Q: What surface of the target does this antibody cover?

A: It covers a stretch of loops and flanking helices on the carrier domain of polyketide synthase PksL from Bacillus subtilis, where glutamates lie among hydrophobic side chains. The structures and every shift in binding come from computation, not experiment.

Q: The target sequence is: SEAEQFVSQLIAEKINKPVEQVEKQVGYYQMGLNSSGLLEVVETISDKIGESLSPTLLFEHTTIAELSAFLAEEY

The starting Fv is: VH: QVQLVQSGAEVKKPGASVKVSCKAFGYTFTGHLLHWVRQAPGQGLEWVGWINPNNGGTNYAQKFQGRVTMTRDTSISTAYMELSRLRSDDTAVYYCAREIQPGRKKPLRGYWGQGTMVTVSS VL: DIQMTQSPSSVSASVGDRVTIACRASQSIRKYLNWYQQRPGKAPQLLIYAASNLLSGVPSRFSGSGSGTDFTLTINSLQPEDFATYYCQQYFTATFTFGGGTKLEIK

Predicted structure:
């Protein structure tokens, strides 16, 4: 999906891996994201949708698949 | 209608434990963080922690590390907060509250349980 | 944990007045600040998120401003129903903290 592609690319950039190696069903902790990386992801998403989302977004939707489903439904 | 319904008031002695429940209605229980916030009589609000009901992950305020355990049972859409080694200054109303992410439909003022009074006295 | 300091702890004002409540964070929380209203005997209700965004149904006389460490809640043209205690709360980190509260009393 469009949301999944966007999120996958964003996460790939933050963990410095090719987007093809990003597992959509794995938690962000296990992929090596740190607190500042998580905040940057949330802020980039917020900018794209024009709404200020909570930094806890990624603790609420802990995989790319979950986050993408939320974004597609709500935005 | 989104609703959070909490268990009834508890009276405990110092040193005991209490387990408060919060049953969710009207939304996908696993799709939102659930927070616990307490308020001692005449005092301010104090965040205790949150649980991710989908995976059971938790995050607690430093003050409560080692004394609080948050769990859930997804089959009955119910979250639990257990506080151990109670002391008199744990006397408070304990609220559960659903996490809010603004979306196309902005939430009106959030979703809070009715509160559970926990009294700790000798 | 990030400490949140509210001032004043209480304020007494008349209907129609403009009231300003301050909240200071011990470190930058950027814009990630909520304001809550709590009427006696009730659960708190969220008024403002991201320092300045009013939730649906919140009267326009409420406004929020600030970023970084210094934030304000302003109530223009105070109404009798605004008698309540107001709390700021940071959500910059996954470990939330509330300010100590400001009790607003209507003369």
């Amino acid at each position: 999906s469009e949301a999944e592609q966007f999120v996958s690319q964003l996460i790939a950039e933050k963990i410095n891996k090719p987007v093809e190696q990003v597992e959509k069903q794995v938690g962000y902790y296990q992929m090596g994201l740190n607190s500042s990386g998580l905040l940057e992801v949330v802020e980039t998403i917020s900018d794209k949708i024009g709404e200020s989302l909570s930094p806890t977004l990624l603790f609420e939707h802990t995989t790319i698949a979950e986050l993408s489903a939320f974004l597609a439904e709500e935005y | 209608q989104v609703q959070l319904v909490q268990s009834g008031a508890e009276v405990k002695k110092p040193g005991a434990s209490v387990k408060v429940s919060c049953k969710a209605f009207g939304y996908t229980f696993t799709g939102h963080l659930l927070h616990w916030v307490r308020q001692a009589p005449g005092q301010g609000l104090e965040w205790v922690g949150w649980i991710n009901p989908n995976n059971g992950g938790t995050n607690y305020a430093q003050k409560f590390q080692g004394r609080v355990t948050m769990t859930r049972d997804t089959s009955i859409s119910t979250a639990y907060m257990e506080l151990s080694r109670l002391r008199s200054d744990d006397t408070a109303v304990y609220y559960c509250a659903r996490e809010i992410q603004p979306g196309r439909k902005k939430p009106l003022r959030g979703y809070w349980g009715q509160g559970t009074m926990v009294t700790v006295s000798s | 944990d990030i400490q949140m300091t509210q001032s004043p702890s209480s304020v007494s004002a008349s209907v129609g007045d403009r009231v300003t409540i301050a909240c200071r964070a011990s470190q930058s929380i950027r814009k990630y600040l909520n304001w809550y209203q709590q009427r006696p005997g009730k659960a708190p209700q969220l008024l403002i998120y991201a320092a300045s965004n009013l939730l649906s149904g919140v009267p326009s006389r409420f406004s929020g401003s600030g970023s970084g460490t210094d934030f304000t809640l302003t109530i223009n043209s105070l109404q009798p129903e605004d008698f309540a205690t107001y709390y700021c709360q940071q959500y910059f980190t996954a470990t939330f903290t509330f300010g100590g509260g400001t009790k607003l009393e209507i003369k």

With each chain numbered sequentially, how do they meet?

A: Antibody residues are labelled heavy or light here, and all others are the target's. Heavy L33 and heavy W50 rest against F59, while CDR-H3 reaches E51, L53, S54, T56 and the target's C-terminal end. Light Y32 covers L39 and P55, and light R30 pairs with E43.

Q: What does heavy N54M + heavy K106N + light Y49K do?

A: Predicted binding is far weaker than for the start, which remains the incumbent, the best design so far. Originally heavy N54 hydrogen-bonds to E66 and light Y49 to E51, while heavy K106 has no lasting contact. The mutant cannot be placed reliably on the target, so the cause is unclear.

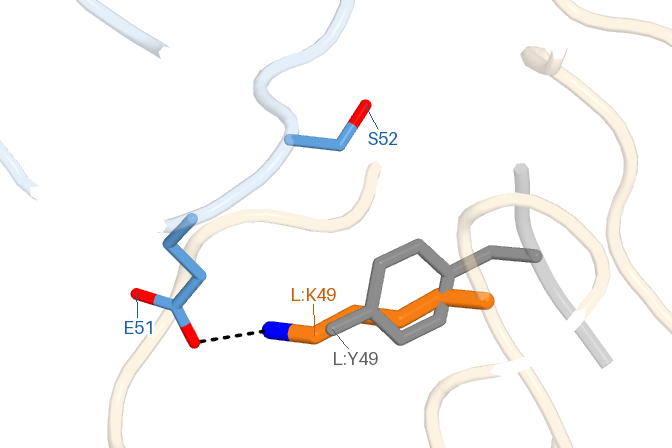
Light Y49K is shown near E51 and S52, with the old side chain gray, the new one orange and target residues blue. The close-ups each come from a single predicted structure, whose polar contacts are dashed; some don't hold up in repeat predictions, and the text doesn't count them.

Q: And heavy G31S + heavy H32Y + light Y91S?

A: It ranks about level, and the incumbent stays. Heavy S31 makes a backbone hydrogen bond to H61, and heavy Y32 lies against F70 and bonds to E74. However, light S91 only grazes S54 and P55, which the tyrosine covers, and CDR-H3 loses backbone bonds to Y75. Gains and losses may cancel.

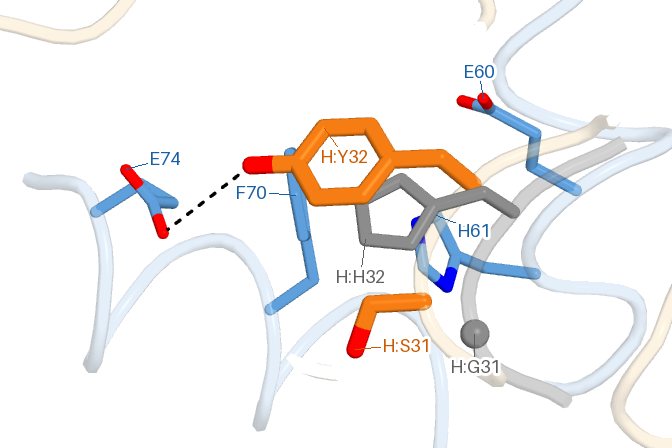
Heavy G31S + heavy H32Y appears with E60, H61, F70 and E74.

Q: What about light F92L alone?

A: Predicted binding is essentially unchanged, and the mutation is not kept. Either side chain sits against L39, suggesting that this contact needs no aromatic ring. Elsewhere, heavy N54 loses its bond to E66.

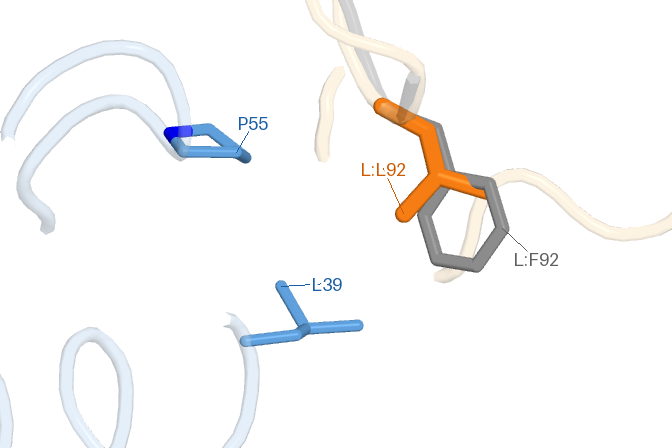
Light F92L is drawn beside L39 and P55.

Q: How does heavy G31S + heavy G57E + heavy G103S fare?

A: This mutant is predicted to bind more tightly and becomes the incumbent. Heavy S31 turns a faint contact into a backbone hydrogen bond to H61, and heavy E57 just reaches T62. Where heavy G103 offers only a backbone bond to Y75, serine bonds to E74. A hydroxyl suits a carboxylate partner, though no single mutation can be credited.

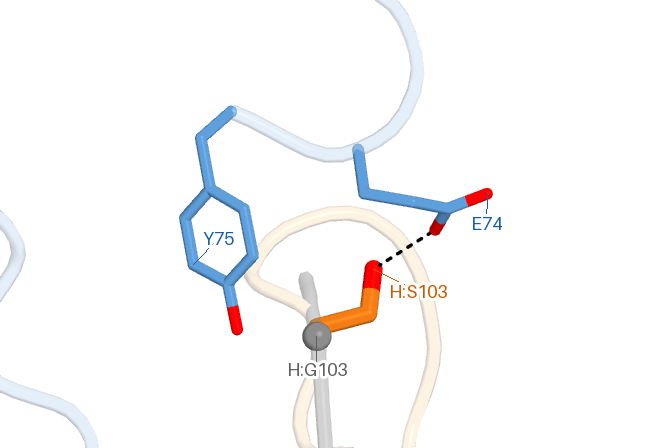
Heavy G103S is shown with E74 and Y75.

Q: What happens with heavy L33K + heavy K105S + light Y91H?

A: It ranks far below the incumbent. Beforehand, heavy L33 nestles against T56, F59 and E60, heavy K105 contacts E73 and E74, and light Y91 covers S54 and P55. Burying a charge beside F59 could be costly, but the mutant's modelled arrangement is too uncertain to tell.

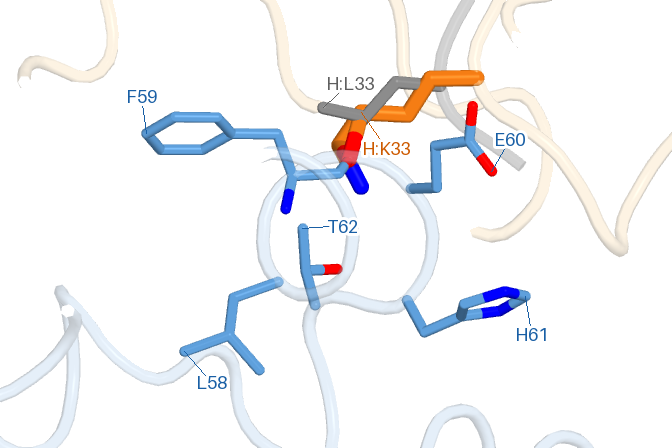
Heavy L33K appears near F59, E60 and H61, with the old binder overlaid on the new pose.

Q: And heavy P102Y + heavy K105R + light Y91F?

A: The combination is computed to be highly unfavorable. In the incumbent, heavy P102 fits against E51, S52 and L53, heavy K105 meets E73 and E74, and light Y91 meets S54 and P55. Exchanging proline for a bulky tyrosine may reshape CDR-H3, although no dependable structure emerges to show it.

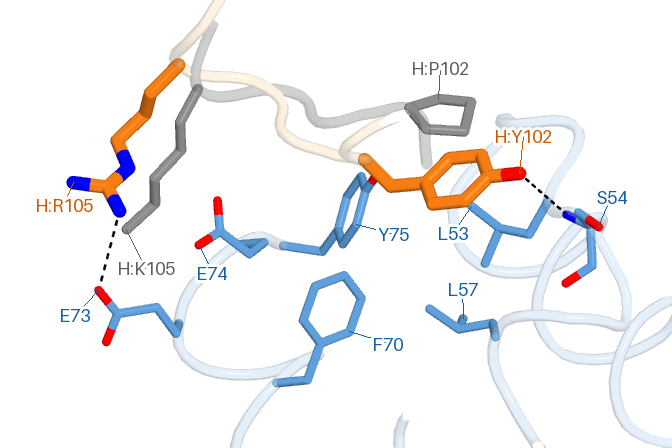
Heavy P102Y + heavy K105R is drawn with L53, F70, E73, E74 and Y75.

Q: What does light Y32S do?

A: It is predicted to bind much more weakly. The tyrosine lies against L39, E43 and P55 and hydrogen-bonds to E43, whereas serine merely brushes S52 and L53. Both carry a hydroxyl, so the ring's reach and packing surface probably matter.

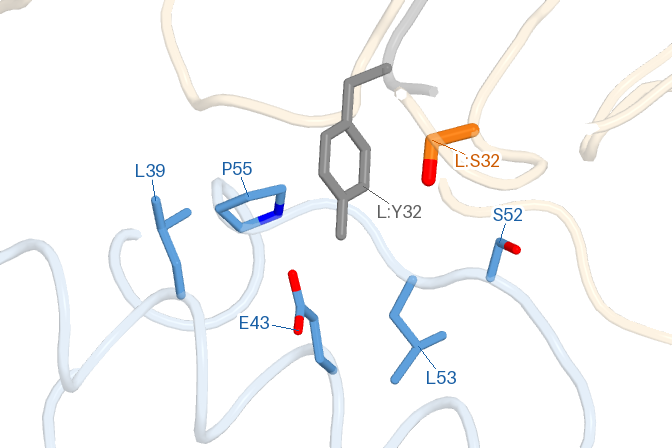
Light Y32S is shown among L39, E43, S52, L53 and P55.

Q: How about heavy R104A + heavy K106R + light K31Q?

A: This set is predicted to stabilize the complex and joins the incumbent. Heavy A104 gives up arginine's bond to the I49 backbone, stays against Y75 and forms a backbone-to-backbone bond with E74. Heavy R106 makes a salt bridge with E74, which the lysine hardly reaches. Light residue 31 skims S52 either way. A better hold on E74 is a plausible explanation.

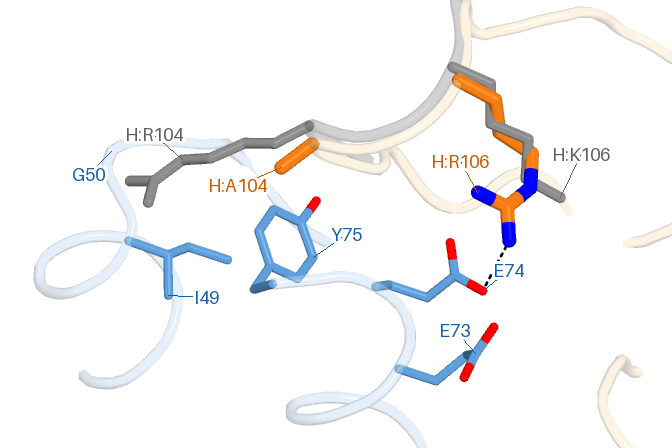
Heavy R104A + heavy K106R appears with I49, E73, E74 and Y75.

Q: What comes of heavy N54H + heavy E99H + light Y32L?

A: The mutant ranks far lower. It replaces side chains that hydrogen-bond across the site: heavy N54 to E66, heavy E99 to S54 and T56, and light Y32 to E43. With no trustworthy model of the new complex, the loss cannot be divided among them.

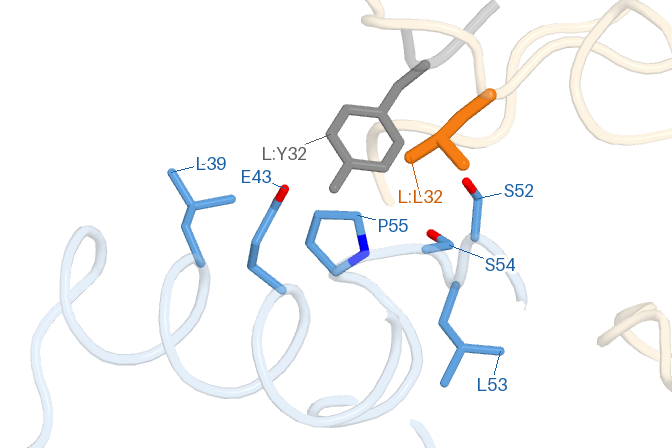
Light Y32L is drawn near L39, E43 and P55.

Q: And heavy E99S + heavy K105E + light Y32F?

A: Predicted binding is much weaker. Heavy S99 bonds to E60 in place of S54 and T56. Heavy E105 stays against E74 and adds a backbone bond, but brings like charges together. Light F32, lacking the hydroxyl, loses the E43 bond and shifts from L39 toward L53 and S54. Any of these could contribute.

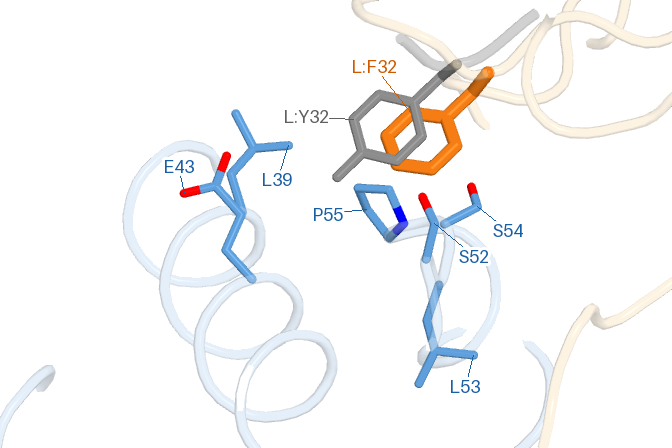
Light Y32F is shown with L39, E43, L53, S54 and P55.

Q: What about light R30L?

A: It is predicted to destabilize the complex greatly. Arginine forms a salt bridge with E43, while leucine scarcely meets E43 or L39, and light F92 also comes away from L39. The cost may reflect both the lost charge pair and the disturbed packing.

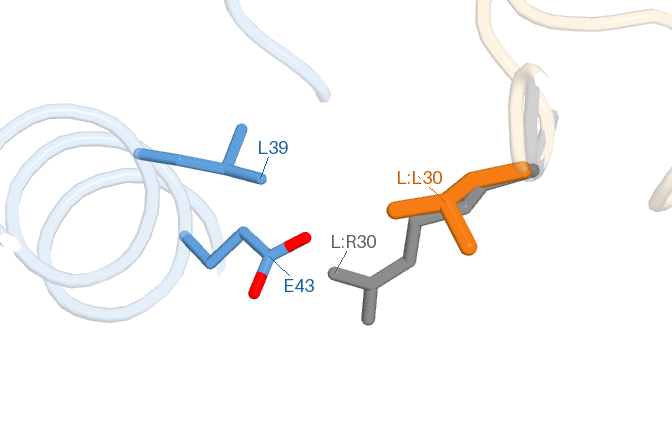
Light R30L appears beside L39 and E43.

Q: How does heavy A104R + light R30S + light F92L compare?

A: It ranks about even with the incumbent, which stays. Light S30 loses the E43 salt bridge, but light L92 maintains contact with L39. Heavy R104 keeps the E74 backbone bond and adds contacts with I49, and heavy K105 pairs with E73. The E43 bridge thus seems dispensable in some settings, perhaps when other contacts compensate.

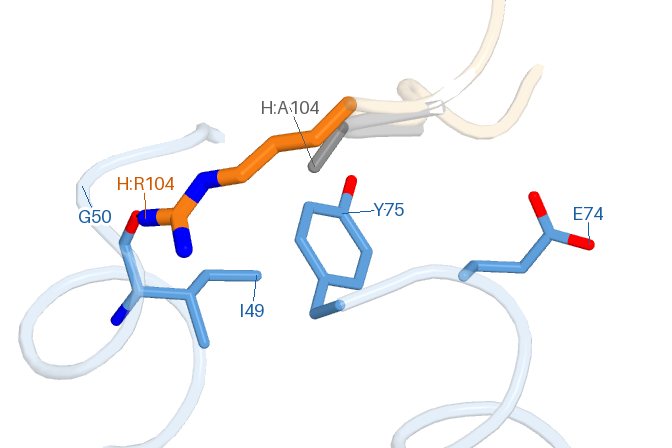
Heavy A104R is drawn with I49, G50, E74 and Y75.

Q: What does heavy P102L do?

A: This mutation is computed to be strongly unfavorable. Proline sits against E51 and L53, its backbone bonded to Y75. Leucine touches I49, L53 and E74 without that bond, and heavy E99 lets go of S54. Proline's rigidity probably holds the loop in a shape that serves its neighbors too.

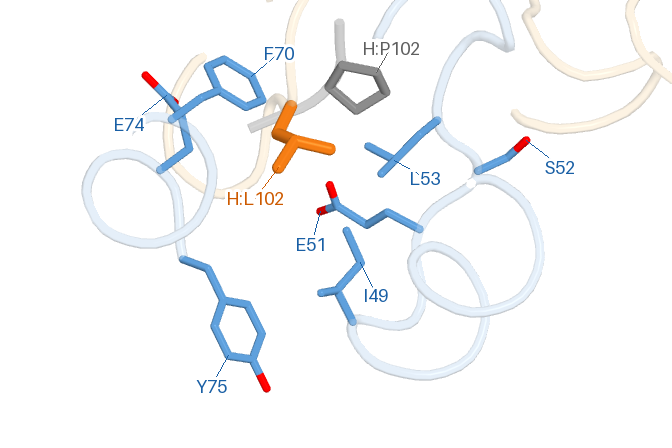
Heavy P102L is shown among I49, E51, L53, E74 and Y75.

Q: And heavy K105R by itself?

A: Predicted binding hardly moves, so the lysine stays. Arginine keeps the charge and the E74 contact, and also leans on E73 and bonds to its backbone. The added contacts bring no evident benefit.

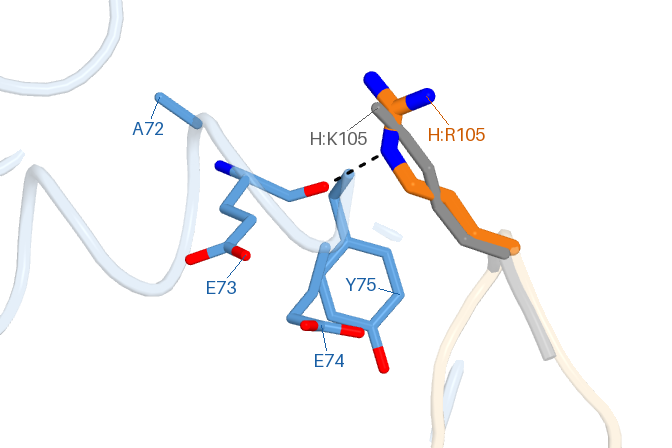
Heavy K105R appears near E73, E74 and Y75.

Q: What happens with heavy H32Y + heavy I100T + heavy A104R?

A: The mutant is predicted to bind more weakly. Heavy Y32 gains contact with F70, heavy residue 100 remains at the fringe of S54, and heavy R104 trades the E74 and Y75 contacts for a bond to the I49 backbone. Bonds from heavy N54 to E66 and light Y49 to E51 also vanish, so losses may outweigh gains.

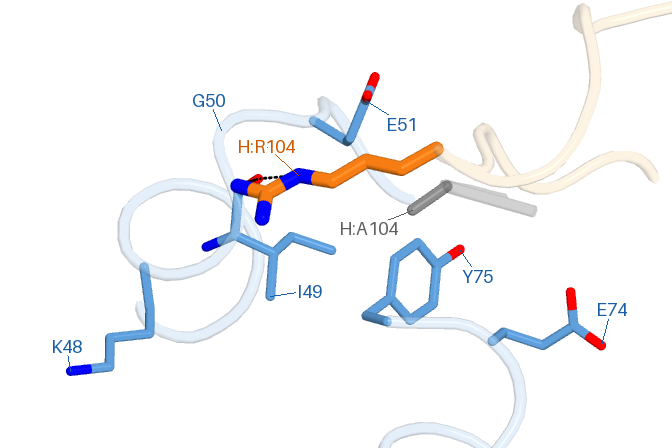
Heavy A104R is drawn with I49, E51, E74 and Y75.

Q: How about heavy S31T?

A: It ranks higher and becomes the incumbent. Serine and threonine both make only glancing contact with E60 and H61 here, so their own contacts do not explain the result. Neighboring heavy H32 now settles against E60, which may mean that the branched threonine steadies CDR-H1.

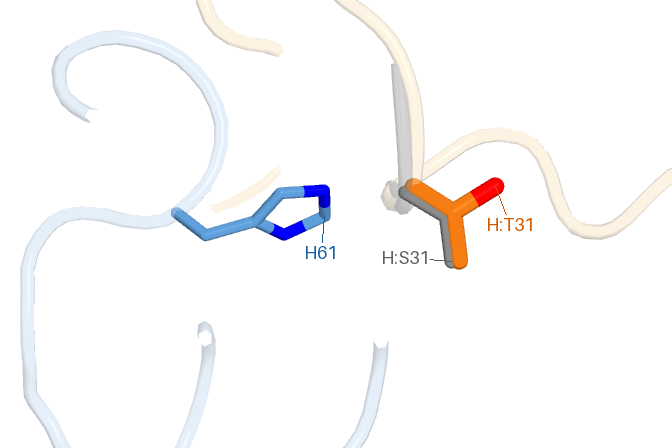
Heavy S31T is shown beside H61.

Q: What comes of heavy Q101T + heavy S103Y + light A50L?

A: Predicted binding is far weaker. In the incumbent, heavy Q101 bonds to E60 and the S54 backbone while lying against L57 and F70, heavy S103 bonds to E74 and Y75, and light A50 grazes S52. The altered sizes may fit poorly, but the mutant's placement is unresolved.

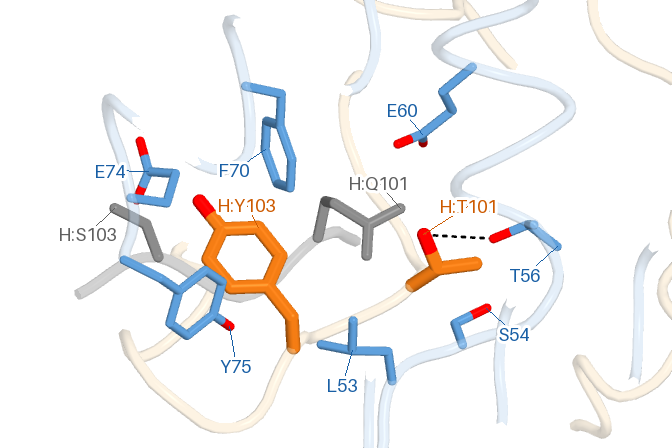
Heavy Q101T + heavy S103Y appears with S54, E60, F70 and E74, the old binder superimposed on the new pose.

Q: And heavy E99Q + heavy Q101R + heavy S103E?

A: Together they are predicted to destabilize the complex severely. Heavy R101 gains a salt bridge with E60 but drops the S54 backbone bond. Heavy Q99 loses the bonds to S54 and T56, and heavy E103 leaves E74 and Y75, possibly through charge repulsion. The new salt bridge apparently cannot make up for that network.

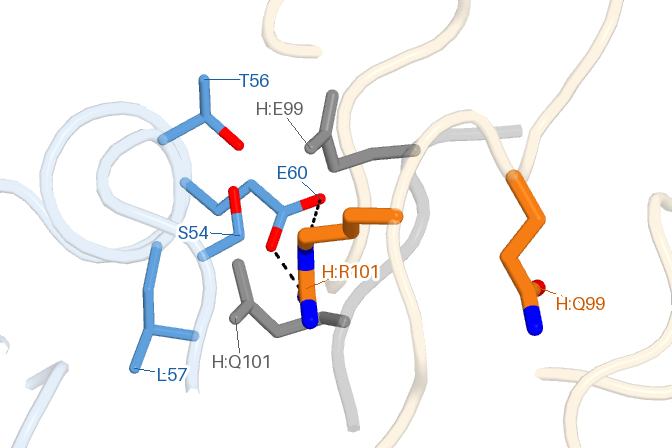
Heavy E99Q + heavy Q101R is drawn with S54, T56, L57 and E60, the old binder overlaid on the new pose.

Q: What does heavy I100T + light R30S + light F92L do?

A: It ranks much lower. Heavy T100 loses a marginal contact with S54, light S30 forfeits the E43 bridge, and light L92 stays on L39. Heavy E99 also loses its S54 bond as CDR-H3 contacts shift. The same light mutations are tolerated alongside heavy A104R, so context seems to matter, and the effect of heavy I100T is never isolated.

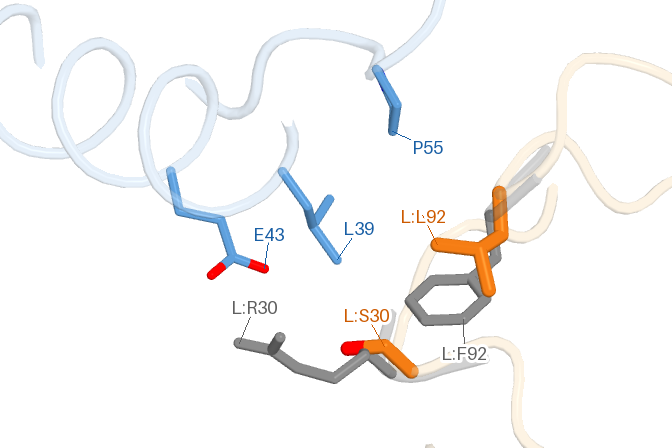
Light R30S + light F92L is shown with L39, E43 and P55.

Q: Which design ranks highest overall?

A: The incumbent carrying heavy G31T + heavy G57E + heavy G103S + heavy R104A + heavy K106R + light K31Q does, and it is predicted to bind far more tightly than the start.

Its sequence is: VH: QVQLVQSGAEVKKPGASVKVSCKAFGYTFTTHLLHWVRQAPGQGLEWVGWINPNNGETNYAQKFQGRVTMTRDTSISTAYMELSRLRSDDTAVYYCAREIQPSAKRPLRGYWGQGTMVTVSS VL: DIQMTQSPSSVSASVGDRVTIACRASQSIRQYLNWYQQRPGKAPQLLIYAASNLLSGVPSRFSGSGSGTDFTLTINSLQPEDFATYYCQQYFTATFTFGGGTKLEIK

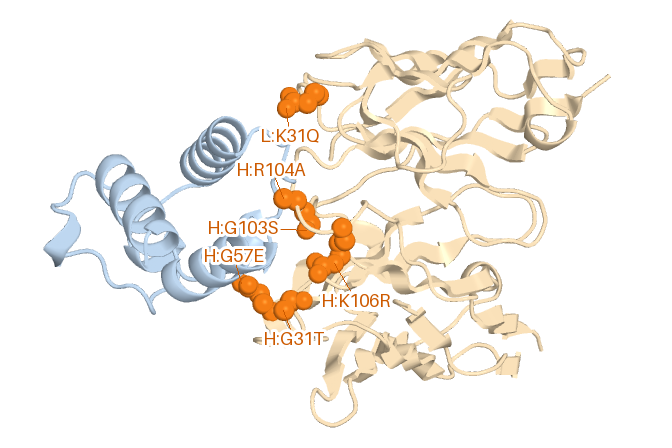
The whole final complex shows the target in pale blue, the binder in pale orange and side chains differing from the start as orange spheres.

Q: What does this target want from a binder?

A: Single mutations give the clearest guidance. The predictions favor tyrosine at light 32, spanning L39, P55 and E43, and proline at heavy 102 against E51 and L53. They prefer arginine to leucine at light 30, opposite E43, and threonine to serine at heavy 31. Light 92 accepts phenylalanine or leucine, and heavy 105 lysine or arginine.

Combined mutations and modelled contacts suggest the rest, with less certainty: hydrophobic heavy L33 and heavy W50 on F59, heavy E99 and heavy Q101 hydrogen-bonding around S54, T56 and E60, and small residues at heavy 103 and 104 with arginine at heavy 106 to engage E74. The predictions disfavor mutants that put acids near E74, place a charge at heavy 33 or disturb the hydrogen bonds of CDR-H3, even when new contacts appear elsewhere.